The target is a lysidine-tRNA(Ile) synthetase C-terminal domain-containing protein from a Blastocatellia bacterium.

Target sequence: MREAIRQLCGHTRRVTSQHVEALERLLEPGKSGRRVLLPAAVVVWREFDALTFRHRPRRPQPYWRELRPGEPIVVEGFGIWLERGVTEAPPSSGQIVLLDDERVPERLAVRSRRPGDRYVPLGRQRPLKLKTLMWAQRIPISERDHWPLVVTAEEDRIVCAPGLPVAAEFAVRAETRRLAVIRFERGRE

Starting minibinder: MRYESDDGRNHLYRTEDGLILIFDGREIRADDGITFTDDRVIVSPRLFRRYLRLLAEFLVALFA

Every structure and binding effect described here is a model's prediction, and none is an experimental measurement.

## Variant 1

We change the binder's isoleucine 20 to threonine, proline 45 to valine and leucine 59 to phenylalanine. The variant scores above the start and becomes the working design.

Pro45, in the first helix, rested against target Asp49 and Ala50. Valine also reaches Leu27 and Arg46, and its backbone NH, which proline lacks, may explain a new hydrogen bond to the Asp49 backbone. Binder position 59 still meets target Phe53, and position 20 stays off the interface. Valine is a plausible contributor, though it isn't tested alone.

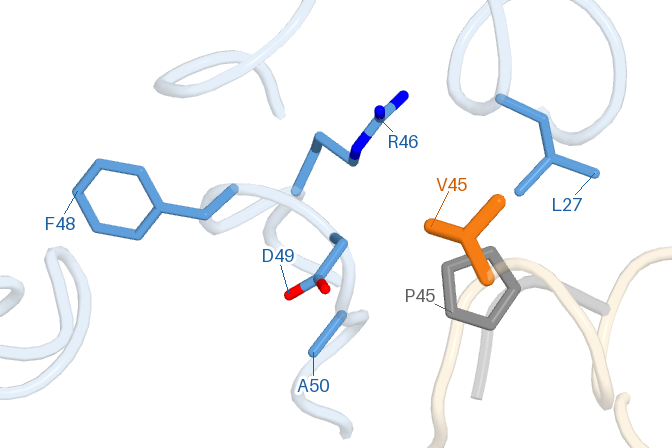
Proline 45 to valine near target Leu27, Arg46, Asp49 and Ala50, with the old side chain gray, the new one orange and target residues blue. Each close-up shows one of several predicted models, with close polar atoms joined by dashes; only those that persist from model to model count as bonds in the text.

## Variant 2

Next come serine 5 to leucine, asparagine 10 to tyrosine and leucine 52 to isoleucine. This scores level with the working design, which we keep.

The binder shifts, and position 52, in its second helix, trades target Val20 for Leu27 while holding Leu23 and Glu24. One greasy contact for another may be an even exchange. Neither of the other new side chains finds a lasting partner.

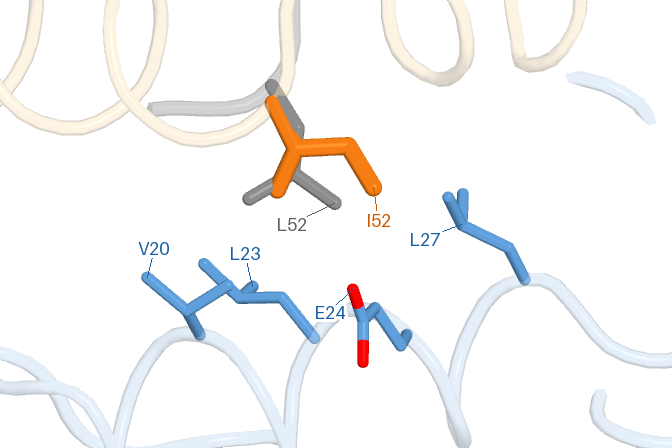
Leucine 52 to isoleucine, with target Val20, Leu23, Glu24 and Leu27.

## Variant 3

Valine 45 to alanine, leucine 52 to isoleucine and phenylalanine 63 to isoleucine together score about the same as the working design and are not kept.

Ala45 loses most of valine's packing but retains the backbone bond to target Asp49, suggesting that the bond matters more than the bulk. Ile52 lies against target Leu23 and Leu27. Ile63 covers the same target patch as phenylalanine, Val42 and Phe53 through His55, without the hydrogen bond to His55.

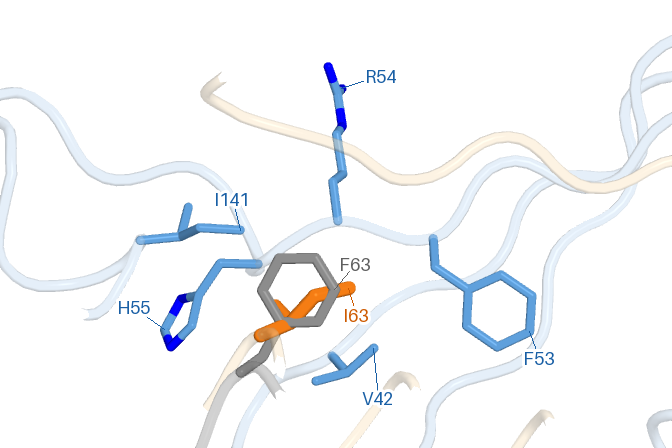
Phenylalanine 63 to isoleucine near target Val42, Phe53, Arg54 and His55, with the old binder laid onto the new pose.

## Variant 4

Now take arginine 2 to valine, glutamate 4 to asparagine, aspartate 38 to glycine and phenylalanine 59 to lysine. The calculation strongly disfavors them.

No reliable complex emerges, so we can only reason from the old contacts. Binder Arg2 touched target Met1, Glu4 formed a salt bridge with target Arg2, and Asp38 had no steady partner. Lys59 would put a charge where a ring met target Phe53, which could be costly.

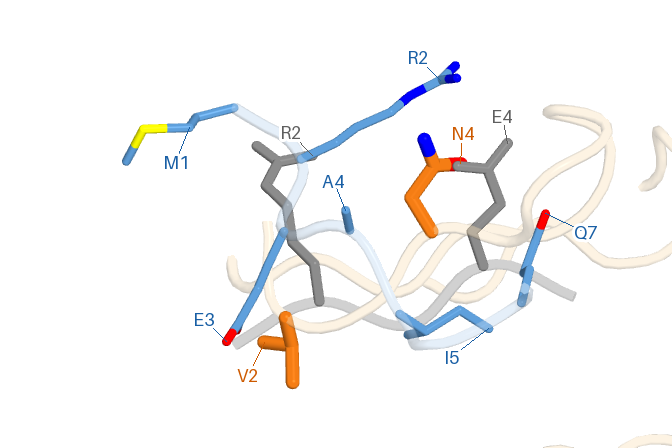
Glutamate 4 to asparagine and arginine 2 to valine near target Met1 through Ile5, with the variant laid onto the earlier pose.

## Variant 5

With glutamate 4 to histidine, arginine 40 to glutamine and phenylalanine 59 to tryptophan, the variant scores far below the working design.

Again the model cannot place the binder confidently. Binder Arg40 lay along target Thr52 and Arg54 and paired with Glu143, a salt bridge that neutral glutamine cannot make. Glu4's charge goes too, and tryptophan may be too large beside target Phe53. We can't separate these effects.

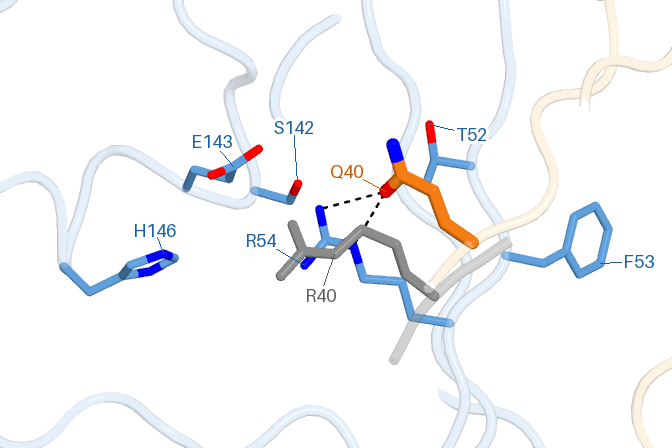
Arginine 40 to glutamine, with target Thr52, Arg54 and Glu143.

## Variant 6

Here we change histidine 11 to glutamine, aspartate 31 to glutamate, aspartate 38 to proline and leucine 52 to isoleucine. The calculation favors this variant, and all four changes carry forward.

In a shifted pose, Ile52 sits against target Leu23 and Leu27, and Glu31 reaches target Met1. Binder Asp24 gains a hydrogen bond to target His11, and binder Glu57 gains one to the target's Arg14 backbone. Gln11 and Pro38 make no steady contact. Ile52 has already appeared without a gain, so the benefit may come from its companions or the combination.

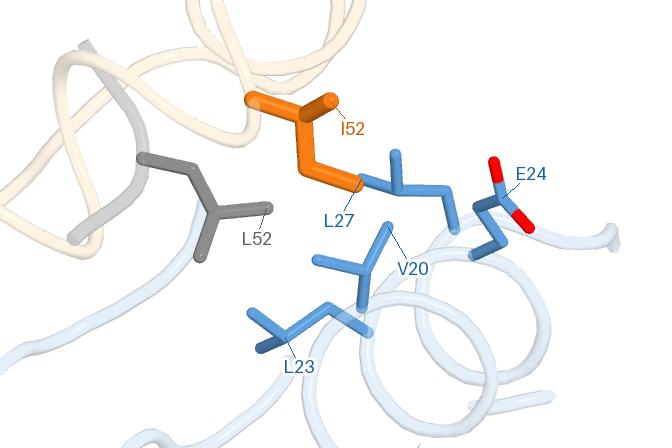
Leucine 52 to isoleucine near target Val20, Leu23, Glu24 and Leu27, with the old binder laid onto the new pose.

## Variant 7

Isoleucine 42 to leucine, valine 45 to alanine, leucine 55 to threonine and glutamate 57 to aspartate score far below the working design.

There is no dependable pose to inspect. Binder positions 42 and 55 only grazed the target, and Ala45 was tolerated earlier. Glu57, however, hydrogen-bonded to the backbone of target Arg14 and Val15, and the shorter aspartate may not reach. Threonine could also weaken the binder's second helix.

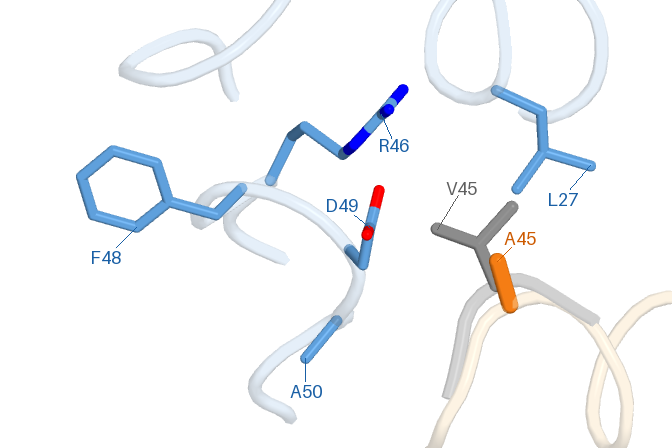
Valine 45 to alanine near target Leu27, Arg46, Asp49 and Ala50, with the variant laid onto the earlier pose.

## Variant 8

We try arginine 40 to histidine, isoleucine 52 to valine and alanine 56 to arginine. The variant is heavily disfavored by the calculation.

His40 keeps its neighbors and adds a hydrogen bond to target Arg54, but Val52 loses target Leu23 and Leu27. Arg56 brings a long, charged side chain against target Val15 and Val20. The pose moves, and binder Arg53 loses its bond to the Val15 backbone. The helix seems to fit this nonpolar surface less well.

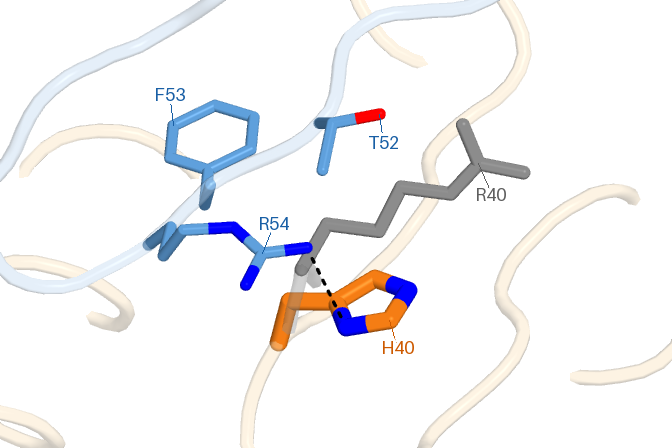
Arginine 40 to histidine, with target Thr52, Phe53 and Arg54.

## Variant 9

The changes are aspartate 39 to asparagine, glutamate 57 to tyrosine and phenylalanine 63 to tyrosine. Together they score well below the working design, by a large margin.

Binder positions 39 and 63 change their contacts little. Tyr57 lies against target Leu8, Thr12 and Val15, but gives up glutamate's bonds to the Arg14 and Val15 backbone. Binder Arg53 loses its bond there too. Packing apparently cannot replace polar anchoring on this loop.

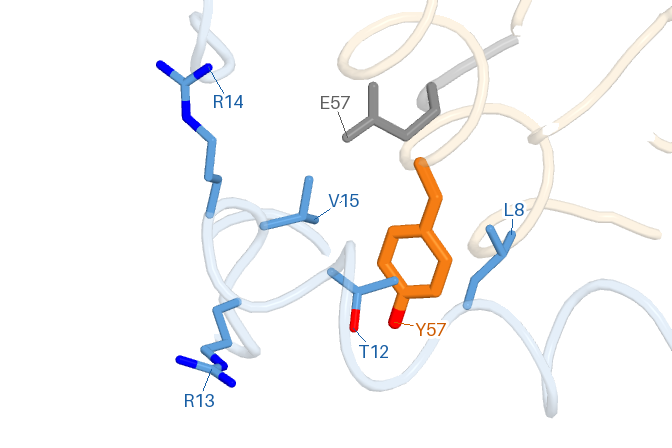
Glutamate 57 to tyrosine, with target Leu8 and Thr12 through Val15.

## Variant 10

Now we have valine 45 to proline, isoleucine 52 to proline, valine 60 to leucine and alanine 64 to glutamine. The calculation disfavors the set.

Pro45 forfeits the backbone bond to target Asp49. Pro52 leaves target Leu23 and Leu27 for Val20, and proline may distort the helix. In the altered pose, Leu60 exchanges target Arg14 for Val42, while position 64 remains peripheral.

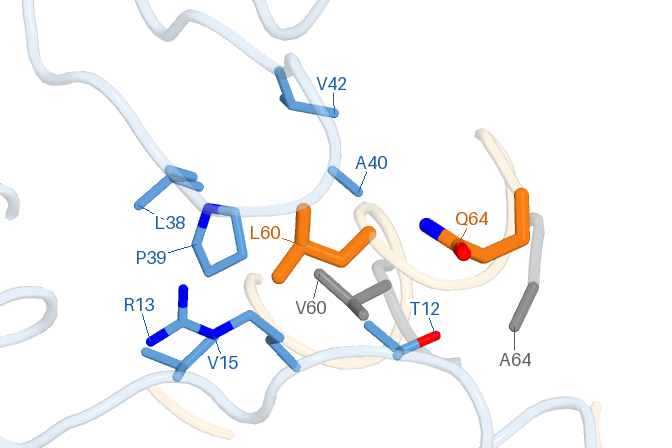
Valine 60 to leucine and alanine 64 to glutamine near target Leu38, Pro39, Ala40 and Val42, with the old binder laid onto the new pose.

## Variant 11

Serine 5 to leucine, phenylalanine 23 to leucine and phenylalanine 58 to leucine score above the working design, and this variant takes its place.

Leu5, on the first strand, now touches target Gly10. Position 23 lets go of target Leu8, and position 58 stays off the interface. As the binder resettles, its Tyr3, Arg53 and Phe63 pick up target Gln7, Val20 and Phe53, respectively. Leu5 brought no gain in variant 2, so the overall fit may matter more than that residue.

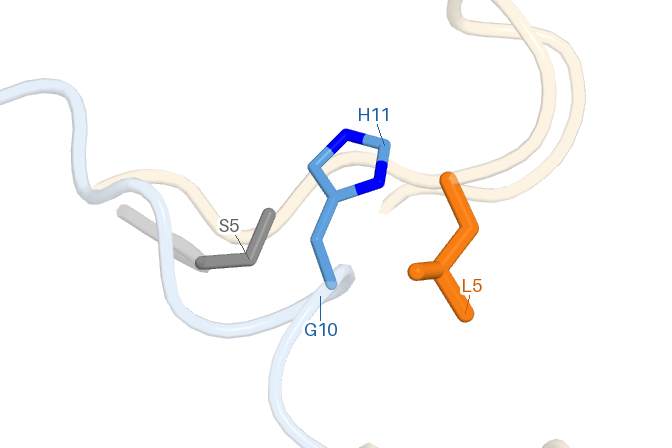
Serine 5 to leucine near target Gly10 and His11, with the old binder laid onto the new pose.

## Variant 12

Arginine 14 to alanine, isoleucine 42 to leucine and valine 43 to threonine leave the prediction essentially unchanged, and the working design stays.

Thr43, branched like valine, preserves both the backbone bond to target Leu51 and the packing against Leu51 and Phe53. Leu42 settles against target Ala50, and binder position 14 has no steady partner either way. The strand seems to accept similar shapes.

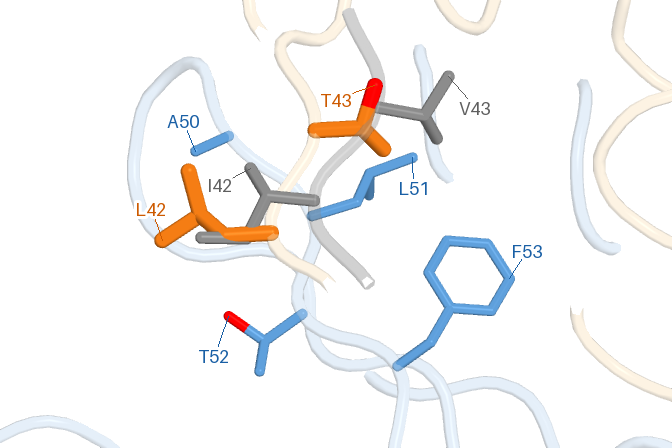
Valine 43 to threonine and isoleucine 42 to leucine, with target Ala50 through Phe53.

## Variant 13

We change leucine 5 to asparagine, arginine 49 to phenylalanine and alanine 56 to tyrosine. This scores below the working design.

Alanine touched only target Val15, whereas Tyr56 spreads over Thr16, His19, Val20, Leu23 and Leu38 and hydrogen-bonds to His19. Yet Asn5 loses target Gly10, Phe49 loses arginine's bond to the target's Leu27 backbone, and binder Arg53 loses its bond to Val15. The extra packing may come at the expense of better anchors.

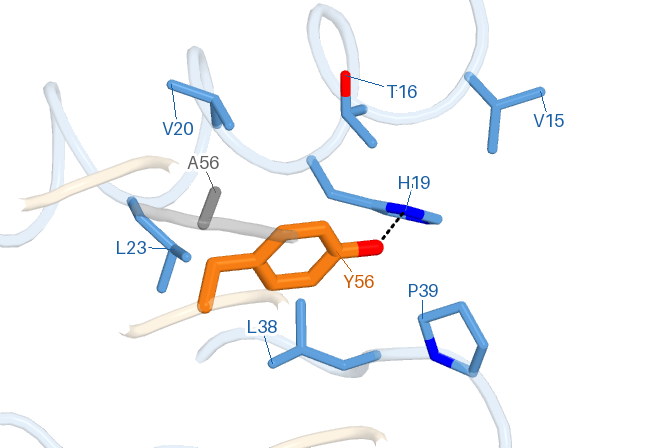
Alanine 56 to tyrosine, with target Val15, Thr16, His19, Val20, Leu23 and Leu38.

## Variant 14

Next are arginine 2 to lysine, valine 45 to alanine, phenylalanine 48 to tyrosine and glutamate 57 to aspartate. Conservative as they look, they score far below the working design.

Lys2 stays peripheral, and Ala45 keeps only its backbone bond. Tyr48 retains target Leu23, Leu27, Leu51 and Phe53, but brings a hydroxyl into that oily pocket. Asp57 loses the bonds to the target's Arg14 and Val15 backbone, supporting the idea that glutamate's length matters.

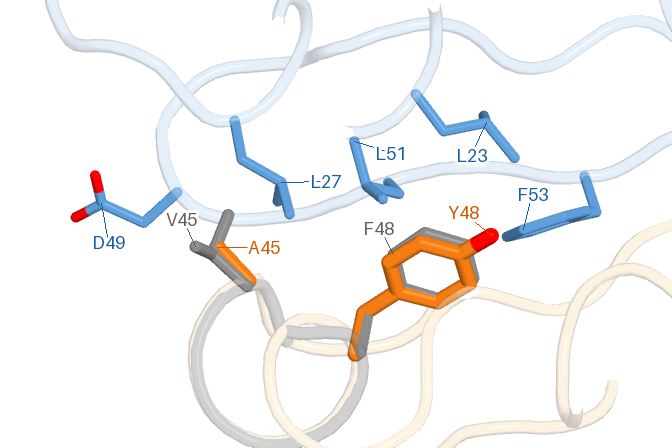
Phenylalanine 48 to tyrosine and valine 45 to alanine near target Leu23, Leu27, Asp49, Leu51 and Phe53, with the old binder laid onto the new pose.

## Variant 15

Phenylalanine 48 to tryptophan, phenylalanine 63 to leucine and alanine 64 to valine are disfavored by the calculation.

Trp48 gains target Val44 and a bond to the Leu51 backbone but loses Phe53. Its binder neighbors at 43, 45 and 52 also shed contacts, which suggests crowding. Leu63 drops target Arg54 and the bond to His55, while Val64 gains a contact with target Arg14.

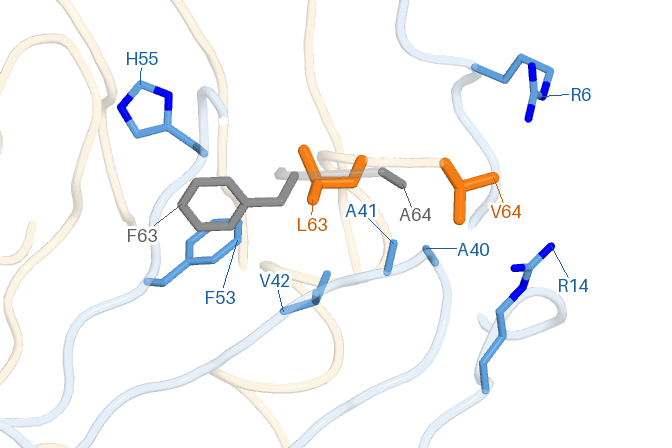
Phenylalanine 63 to leucine and alanine 64 to valine near target Arg14, Val42, Phe53 and His55, with the old binder laid onto the new pose.

## Variant 16

Consider tyrosine 3 to histidine, valine 41 to glycine, arginine 49 to tryptophan and arginine 53 to valine. The variant falls far below the working design.

The binder moves, and each changed position loses a hydrogen bond to the target: His3 to Gln7, and Gly41, Trp49 and Val53 to the backbones of Phe53, Leu27 and Val15, respectively. Flexible glycine may loosen the strand pairing. Trp49 packs broadly along the target helix, evidently without compensating.

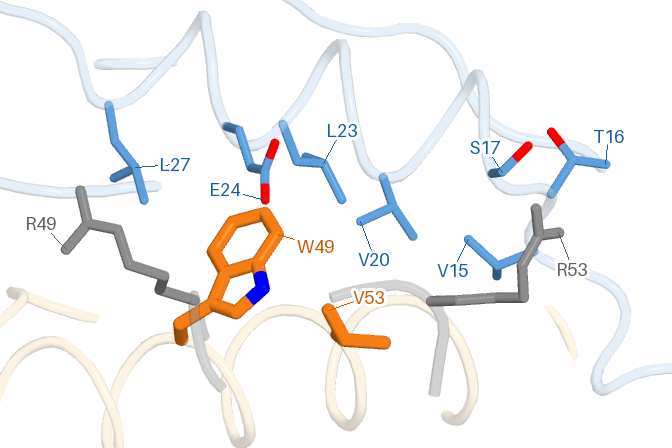
Arginine 49 to tryptophan and arginine 53 to valine, with target Val15, Val20, Leu23, Glu24 and Leu27.

## Variant 17

Methionine 1 to leucine, valine 43 to arginine and phenylalanine 63 to glutamate are strongly disfavored by the calculation.

The model finds no convincing arrangement. Binder Met1 was marginal, but Val43 lay against target Leu51 and Phe53, and Phe63 against Val42 and Phe53. Burying charges on that nonpolar surface is a likely problem.

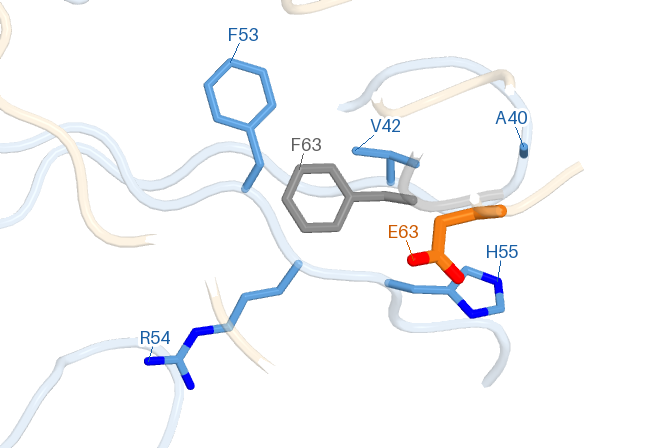
Phenylalanine 63 to glutamate, with target Val42, Phe53, Arg54 and His55.

## Variant 18

We change valine 43 to tryptophan, valine 45 to glutamate and phenylalanine 63 to leucine. The result scores far below the working design.

Trp43 and Glu45 lose their backbone bonds to target Leu51 and Asp49, and binder Val41 loses its bond to target Phe53. Leu63 keeps most of phenylalanine's contacts, so disrupted strand pairing is the likelier cause.

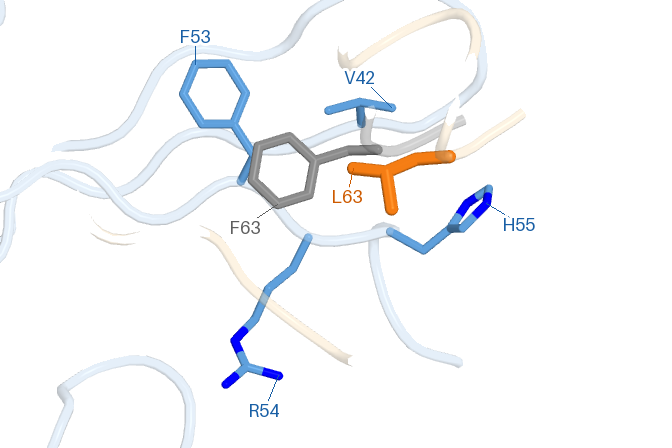
Phenylalanine 63 to leucine, with target Val42, Phe53, Arg54 and His55.

## What the predictions favor

The best design is variant 11, which also carries the changes from variants 1 and 6. It scores far above the start, with a confidently predicted interface.

Final sequence: MRYELDDGRNQLYRTEDGLTLILDGREIRAEDGITFTPDRVIVSVRLFRRYIRLLAELFVALFA

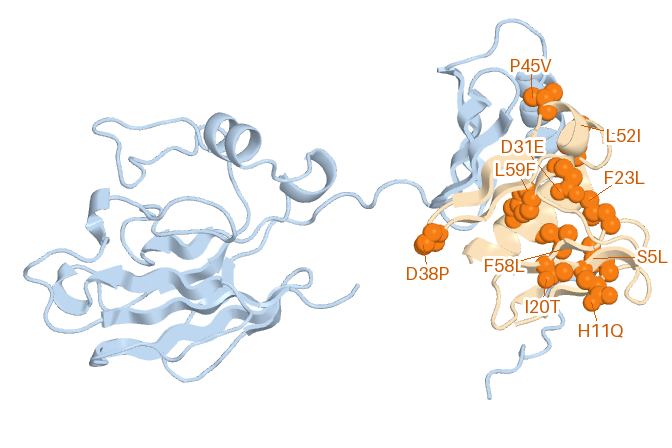
The final complex, with the target pale blue, the binder pale orange and side chains that differ from the start as orange spheres.

Because changes came in groups, these preferences are inferences. The predictions favor backbone pairing from binder positions 41, 43 and 45 to target Phe53, Leu51 and Asp49. Valine suits all three, with threonine tolerated at 43 and alanine apparently tolerated at 45. Beside them, Asp39 pairs with target Arg54, and Arg40 lies along it.

The target's nonpolar face favors phenylalanine at binder positions 48 and 59, isoleucine or leucine at 52, small Ala56, Val60, and phenylalanine or perhaps isoleucine at 63. Around it, the predictions favor long polar side chains that reach target backbone: Arg49 to Leu27, Arg53 to Val15, and Glu57 to Arg14 and Val15.

They disfavor charges on the nonpolar face, bulkier residues at 43, 48 and 56, glycine at 41, proline at 45 or 52, and trading those anchoring hydrogen bonds for more packing.